# Side-chain changes in a minibinder against ubiquitin-fold modifier-conjugating enzyme 1

The target is ubiquitin-fold modifier-conjugating enzyme 1.

Target sequence: MASNTEAGKETGEAGSEAGKTTSTGTGGFDENTKKTVQKIPLLKTRAGPRDGEKWNERLKEEYQALIQYVKINKENDNDWFRIKSNKTGTRWEGKCWYYHENLKYEFDLCFDMPVTYPATAPEIRIPELDGKTVKMYHGGKICLTVHFNPLWSKNVPRFGVAHALALGLGPWLAAEVPDLVSRGVVVAT

Starting minibinder sequence: NRRRIIRIIRSQIRQLRSMIDNLAYYAAQSDGDDAAEIQELLDRLIDRYDDAKAALAEAEAEERQ

Folding the sequences together gives this model.
Amino acid sequence: MASNTEAGKETGEAGSEAGKTTSTGTGGFDENTKKTVQKIPLLKTRAGPRDGEKWNERLKEEYQALIQYVKINKENDNDWFRIKSNKTGTRWEGKCWYYHENLKYEFDLCFDMPVTYPATAPEIRIPELDGKTVKMYHGGKICLTVHFNPLWSKNVPRFGVAHALALGLGPWLAAEVPDLVSRGVVVAT
Amino acid sequence: NRRRIIRIIRSQIRQLRSMIDNLAYYAAQSDGDDAAEIQELLDRLIDRYDDAKAALAEAEAEERQ
Repeated sequence: MASNTEAGKETGEAGSEAGKTTSTGTGGFDENTKKTVQKIPLLKTRAGPRDGEKWNERLKEEYQALIQYVKINKENDNDWFRIKSNKTGTRWEGKCWYYHENLKYEFDLCFDMPVTYPATAPEIRIPELDGKTVKMYHGGKICLTVHFNPLWSKNVPRFGVAHALALGLGPWLAAEVPDLVSRGVVVAT
Repeated sequence: NRRRIIRIIRSQIRQLRSMIDNLAYYAAQSDGDDAAEIQELLDRLIDRYDDAKAALAEAEAEERQ
């Protein structure tokens, strides 16, 4: 049901770049919120790192989505990550930022593309946080499968790296960094 | 410096609003137990957003004094 999937994307409303809203959440989006739709392009090609030319097609789609997402973020003054891959698209590395209590926190992130990608979501790691939170597996692999797994599974192959960042990593940072700060285990930049 | 504090809080609000909007947009396509797990995370992000909004209002009021 491809048309049904496309219709679902249009139920959301873009957020405001100013802090003028009185509430947010499922029923709290205000009308002053711009229609700045953070629409990350959906991907089409179902291919993983071992699928030859189809993987090259998929990688092109991945970078197109990332470029668009970064552009949207910069236009909304919310430039919170940098990421790039090696030539073969099998190793990804970058940085991300989160603001908490008047300070900016920076983290290195990385992942290897799973052999079964895109059926398996990227398993993002923040090595410097390894062992510092229960919301993380060995090697600094952040726990994205609890909140992100249903979204990823329903959207294979349409979700890519940009979606894992926007819907997985971002929310993880917002949920976990405040606790890490209160426990004194992270340092602001 | 009060102006720097206000800028940082505004950056936090923008970041949280973007995360909430994105997650809510895609989560609306979820149902059952999957939706409940996503909603729990959304509730936490909304709490942080509301806290940041309150902090901004306080900081802006102090700046005007």

All structures and binding outcomes here are computed predictions, not measurements.

## R17S

Binder R17, in helix 1, only grazes target A14, G15, S16, D30 and T33. R17S is expected to leave the complex with the target about as stable as before. The serine has no persistent contact, and the binder shifts position. The arginine's glancing contacts probably contribute little, and the starting design remains the parent sequence.

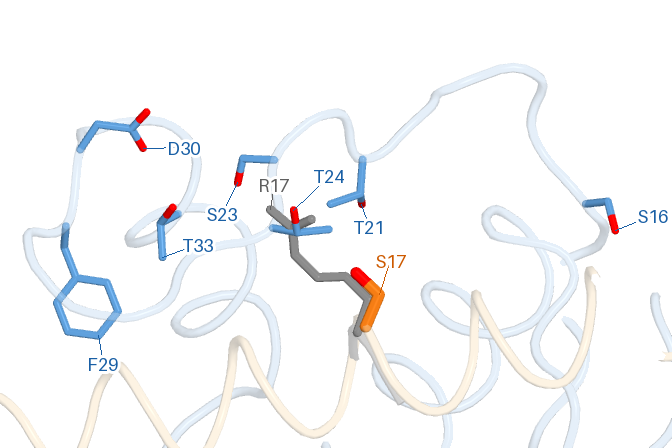
R17S near target S16, F29, D30 and T33, with the old side chain gray, the new one orange and target residues blue. These views use one predicted model apiece and draw its polar contacts as dashes; the text follows the consensus of the predictions, so the two can differ.

## L45Y

In helix 2, binder L45 rests against target P171 and A174. The L45Y change severely hurts predicted binding and is dropped. The variant cannot be placed reliably on the target, so its contacts are unknown. A plausible reason is that this nonpolar patch accommodates leucine but has no room for a larger, hydroxyl-bearing ring.

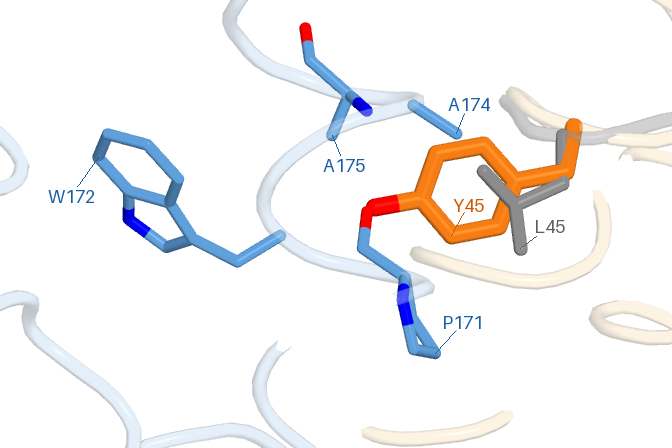
L45Y laid onto the parent's pose, beside target P171, W172, A174 and A175.

## A55R

Binder A55, further along helix 2, makes no lasting contact with the target. A55R counts as a gain in predicted binding, and the variant becomes the parent sequence. R55 lies against target E101. Its length probably bridges a gap that alanine cannot, bringing a positive charge to an acidic loop residue.

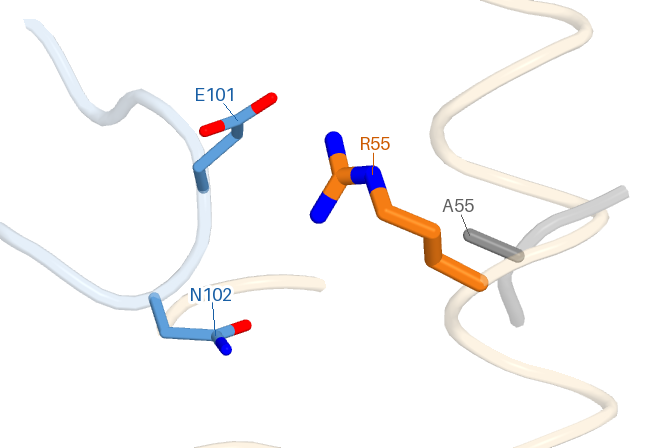
A55R with target E101 and N102.

## N22T and Y25K

Binder N22 and Y25, in helix 1, both contact target V37. When N22T and Y25K are introduced, the modelled complex is far weaker, and neither is kept. In a shifted pose, T22 meets target L167 and K25 only brushes target Q38, while contacts around target W97 to Y99 rearrange. Losing the packing around V37 may explain the decline, but the effects of the two changes cannot be separated.

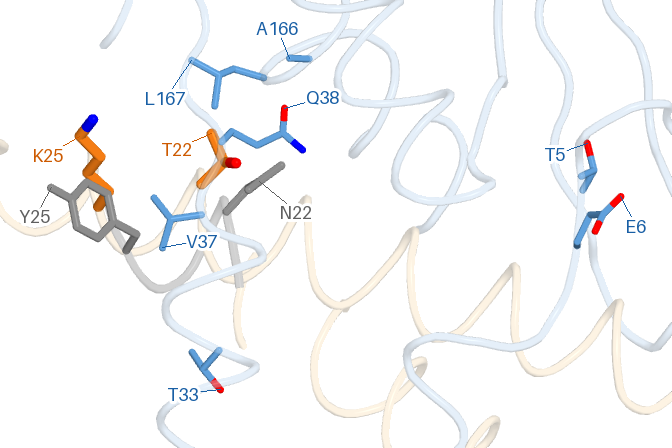
N22T and Y25K near target V37, Q38, A166 and L167.

## R48S and R55L

In helix 2, binder R48 hydrogen-bonds to the backbone of target A174 and A175 and leans on P178, while binder R55 contacts target E101. Together, R48S and R55L are expected to weaken the complex, so the parent sequence stands. S48 scarcely reaches A174, and L55 still touches E101 but offers no complementary charge. Binder M19 and D21 also lose contacts with target Y98 and T33, respectively. Lost reach, lost charge or both could be responsible.

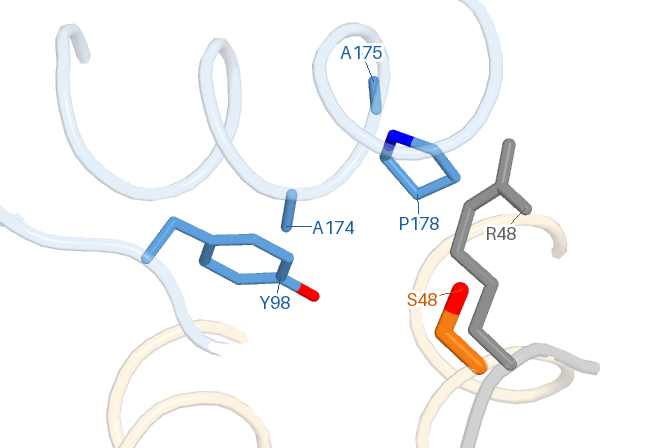
R48S with target Y98, A174, A175 and P178.

## R17K

In the current parent, binder R17 lies against target F29. The R17K change is roughly neutral for predicted binding and is not adopted. Lysine holds no stable contact, and binder D21 and N22 lose their contacts with target T33 and V37. As with serine, the result suggests that the interface depends little on this arginine.

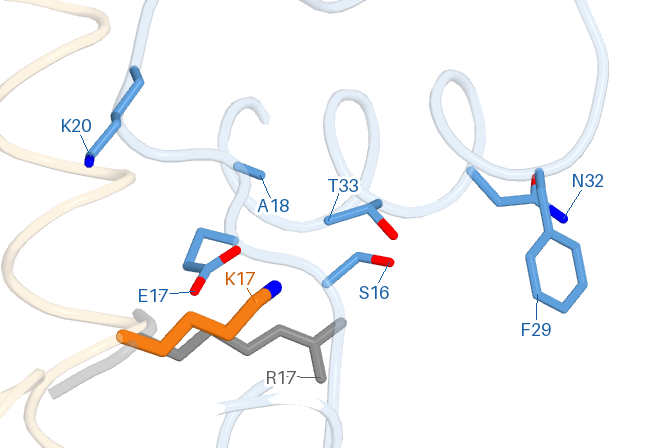
R17K near target F29, N32 and T33.

## I38D

Binder I38, in helix 2, sits against target H147 and L151. I38D counts as a loss for predicted binding and is discarded. The aspartate keeps contact with H147 and hydrogen-bonds to it, but leaves L151. The binder also moves, and its R44 loses a hydrogen bond to the backbone of target A175. The new polar contact probably does not repay the cost of placing a charge beside a nonpolar surface.

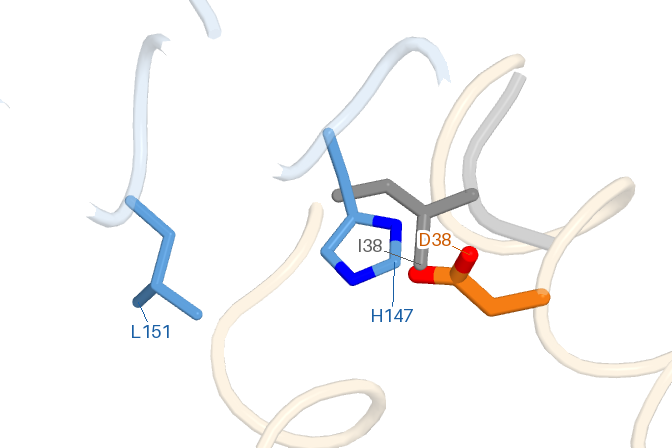
I38D with target H147 and L151.

## I20G

Binder I20, in helix 1, has no consistent partner on the target. When I20G is introduced, the predicted complex is much weaker, so isoleucine stays. The glycine only skims target F29, and the pose moves. Binder R44 loses its salt bridge to target E176, and binder R48 its hydrogen bond to target A175. Direct contacts at position 20 do not explain the result; glycine's flexibility may destabilize the helix that presents the binding residues.

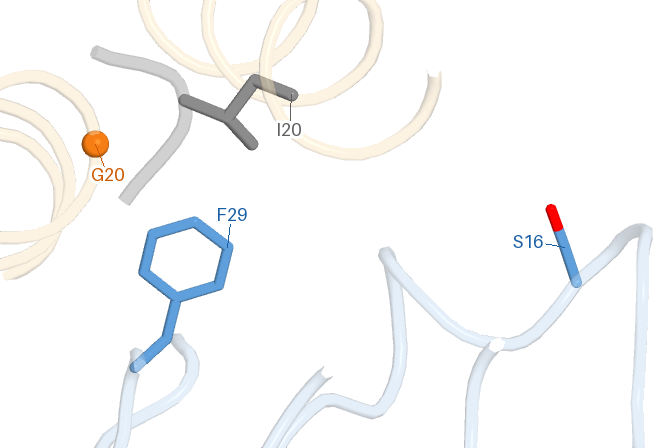
I20G near target S16 and F29.

## Q15R

Binder Q15, in helix 1, hydrogen-bonds to the backbone of target W97 and contacts Y98. Q15R is expected to strengthen the complex and joins A55R in the parent sequence. Arginine keeps both interactions and also reaches target N78 and W80. As the pose adjusts, binder S11 and Q12 gain hydrogen bonds to the backbone of target D77 and Y99, although some neighboring contacts disappear. Fuller packing by the longer side chain may account for the gain.

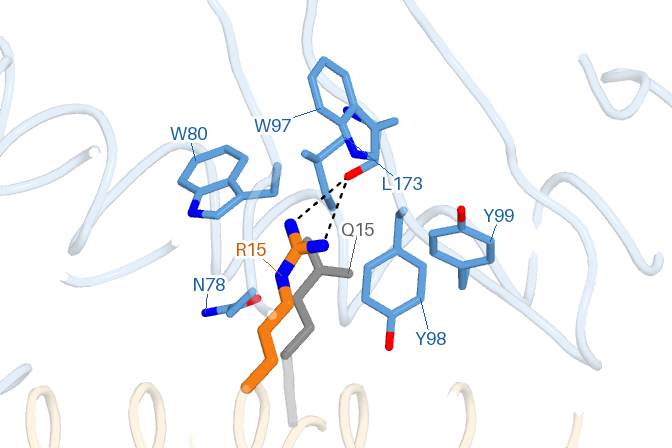
Q15R among target N78, W80, W97 and Y98.

## Q12N and R15Q

Binder Q12, in helix 1, touches target Y99 and hydrogen-bonds to its backbone, while binder R15 engages target N78, W80, W97 and Y98. The combined Q12N and R15Q change helps predicted binding and is carried forward. N12 retains the Y99 interactions and adds a hydrogen bond to Y98. Q15 bonds to the backbone of both W97 and Y99, and the shifted pose brings binder I8 against target N102 and L103.

Because R15Q restores the original residue, this variant differs from the earlier A55R parent only by Q12N, which earns the credit over that design. The shorter amide probably fits the target strand more closely.

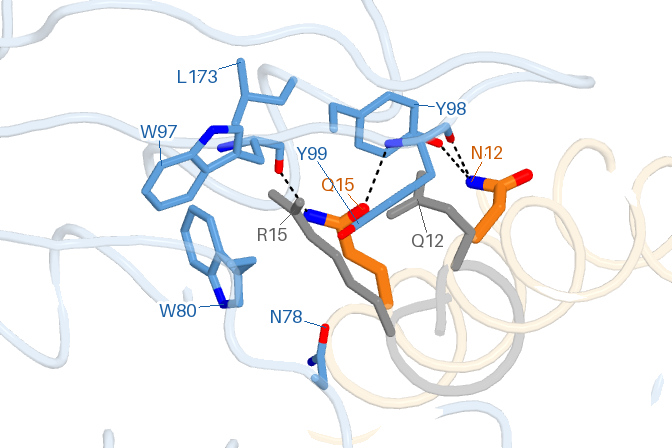
Q12N and R15Q beside target W80, W97, Y98 and Y99.

## L16R, L23I and S30E

In helix 1, binder L16 lightly touches target Y98 and A174, and binder L23 rests on target P171. The binder's loop residue S30 grazes target L151 and K154. L16R, L23I and S30E together count as a large loss for predicted binding, and none is retained. No dependable pose emerges, so contacts cannot identify the cause. A charge near the nonpolar surface or a β-branched residue against P171 could each disturb the fit, and S30E cannot be excluded.

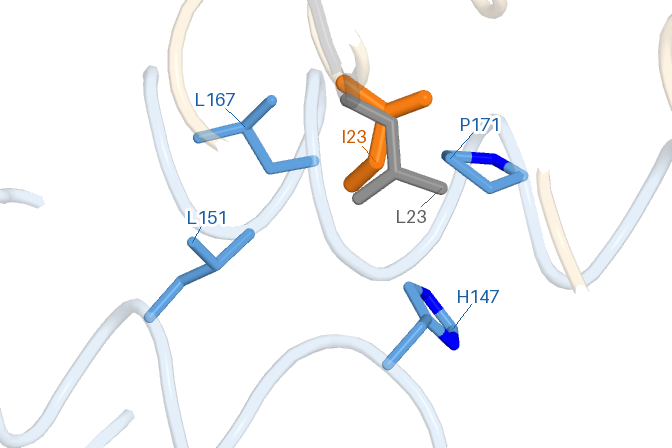
L23I with target H147, L151, L167 and P171.

## I8V

Binder I8, early in helix 1, nestles against target Y99, N102 and L103. When I8V is introduced, the modelled complex is about as tight as before, and the parent sequence is kept. Valine contacts the same residues, which suggests that a slightly smaller branched hydrophobic side chain is sufficient here.

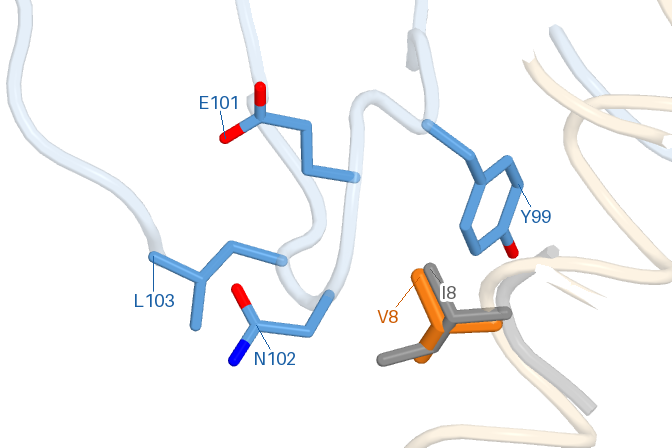
I8V with target Y99, N102 and L103.

## R7K

Binder R7, in helix 1, forms no sustained contact with the target. R7K is expected to leave the strength of the complex essentially unchanged and is not taken forward. Lysine likewise finds no partner, so exchanging one positive side chain for another probably matters little at this position.

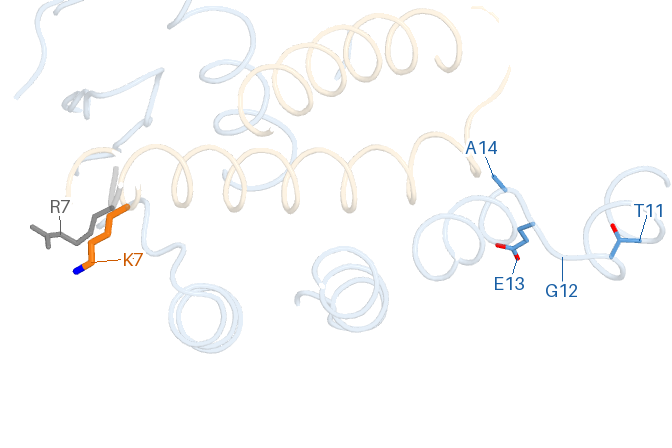
R7K with target T11, G12, E13 and A14.

## L16I and D21P

In helix 1, binder L16 makes marginal contact with target Y98 and A174, as binder D21 does with target V37. The paired L16I and D21P change hurts predicted binding and is set aside. I16 only brushes Y98, while P21 meets target F29 and T33. The pose shifts, separating binder M19 from target Y98 and binder Y25 from target K39. Proline lacks the backbone amide hydrogen that a helix needs and is a likely cause, though L16I may contribute.

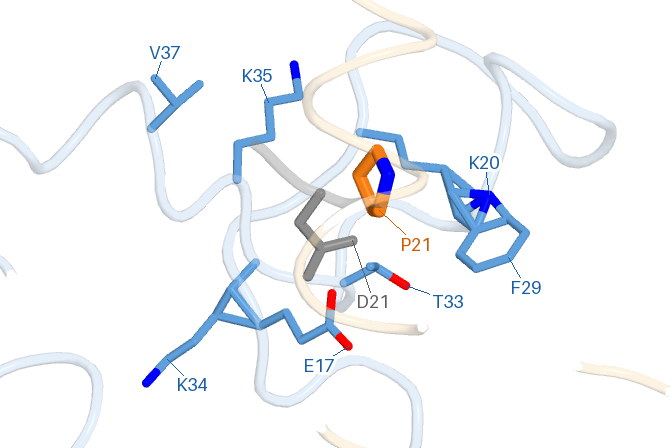
D21P near target F29, T33 and V37.

## Y25D

Binder Y25 lies against target K39 in the parent. Y25D counts as neutral for predicted binding, and tyrosine is retained. Aspartate hardly reaches K39, despite the opposite charges. The ring appears dispensable in this parent, which hints that its removal alone does not explain the earlier result for N22T and Y25K.

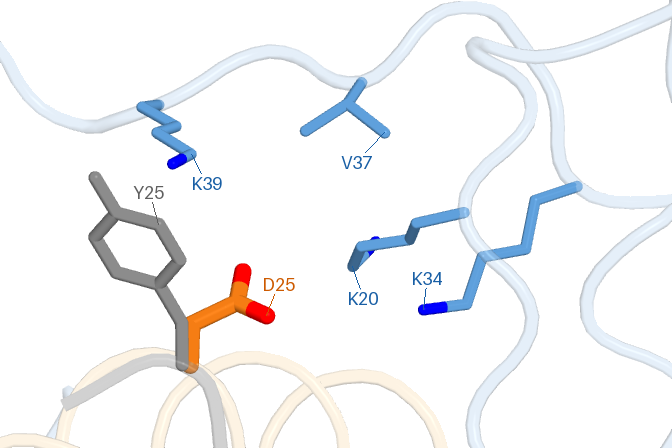
Y25D near target K34, V37 and K39.

## R17K, L42I and K53R

Binder R17 contacts target F29, whereas binder L42 and K53, in helix 2, have no regular target partners. When R17K, L42I and K53R are introduced, predicted binding is little different, and the parent sequence stands. K17 stays on F29, I42 remains unengaged and R53 skims target T21. Binder I46 and Y49 gain contacts with target T26 and F29, but these apparently add little.

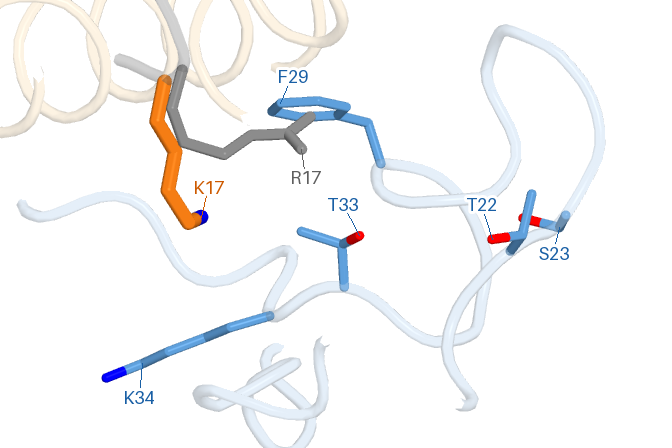
R17K with target F29, T33 and K34.

## S18Q, Y26A and R48H

In helix 1, binder S18 just reaches target N78, and binder Y26 lies against target L151, F159 and L167. In helix 2, binder R48 hydrogen-bonds to the backbone of target A174 and A175, contacts P178 and forms a salt bridge with D179. S18Q, Y26A and R48H together are expected to strengthen the complex, and all three are kept.

Q18 contacts target T36 and hydrogen-bonds to Y69 and N73. A26 only grazes L151 and L167, and H48 retains just the P178 contact. In the shifted pose, binder M19 reaches target W80 and binder N22 bonds to the backbone of target A166. The new polar contacts may outweigh those surrendered, and the smaller side chains may let the binder resettle, but no variant isolates any of the three.

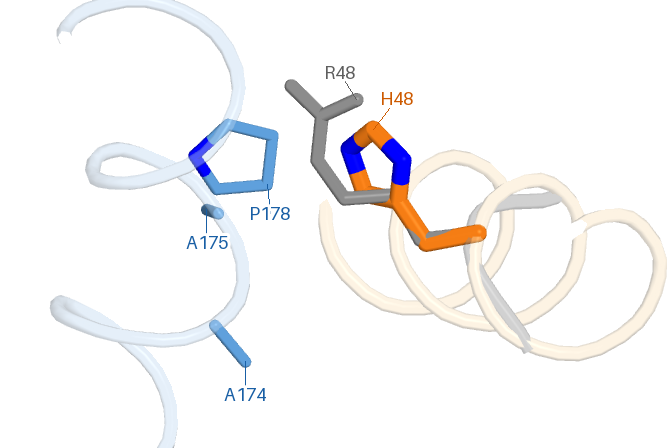
R48H beside target A174, A175 and P178, with the old binder laid onto the new pose.

## The design with Q12N, S18Q, Y26A, R48H and A55R

This last variant is the best overall. Its interface is confidently modelled, and its predicted binding is far better than that of the starting design.

Final sequence: NRRRIIRIIRSNIRQLRQMIDNLAYAAAQSDGDDAAEIQELLDRLIDHYDDAKARLAEAEAEERQ

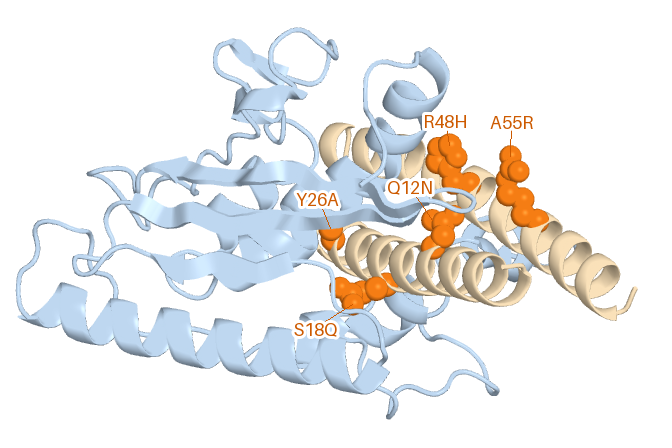
The whole final complex, with the target pale blue, the binder pale orange and side chains that differ from the start as orange spheres.

## What the target wants from a binder

The predictions favor amide side chains along binder helix 1. Asparagine at 12 and glutamine at 15 hydrogen-bond to the target's W97 to Y99 strand, although arginine is preferred at 15 when 12 is glutamine. Binder Q18 reaches target Y69 and N73, and binder N22 the backbone of target A166; support for both comes only from combined changes.

Nonpolar packing in the models comes from binder M19, L23 and L45 around target P171 and A174, and from binder I38 and L41 at target H147. Isoleucine or valine serves at binder position 8. Binder arginines at 14, 44 and 55 pair with target D77, E176 and E101, respectively, and position 48 appears to suit a side chain large enough to reach target P178. Binder positions 7, 17 and 25 tolerate the single changes tested.

The predictions disfavor tyrosine at binder position 45, aspartate at 38 and glycine at 20. They also argue against N22T with Y25K, R48S with R55L, L16I with a mid-helix proline at 21, and L16R with L23I and S30E.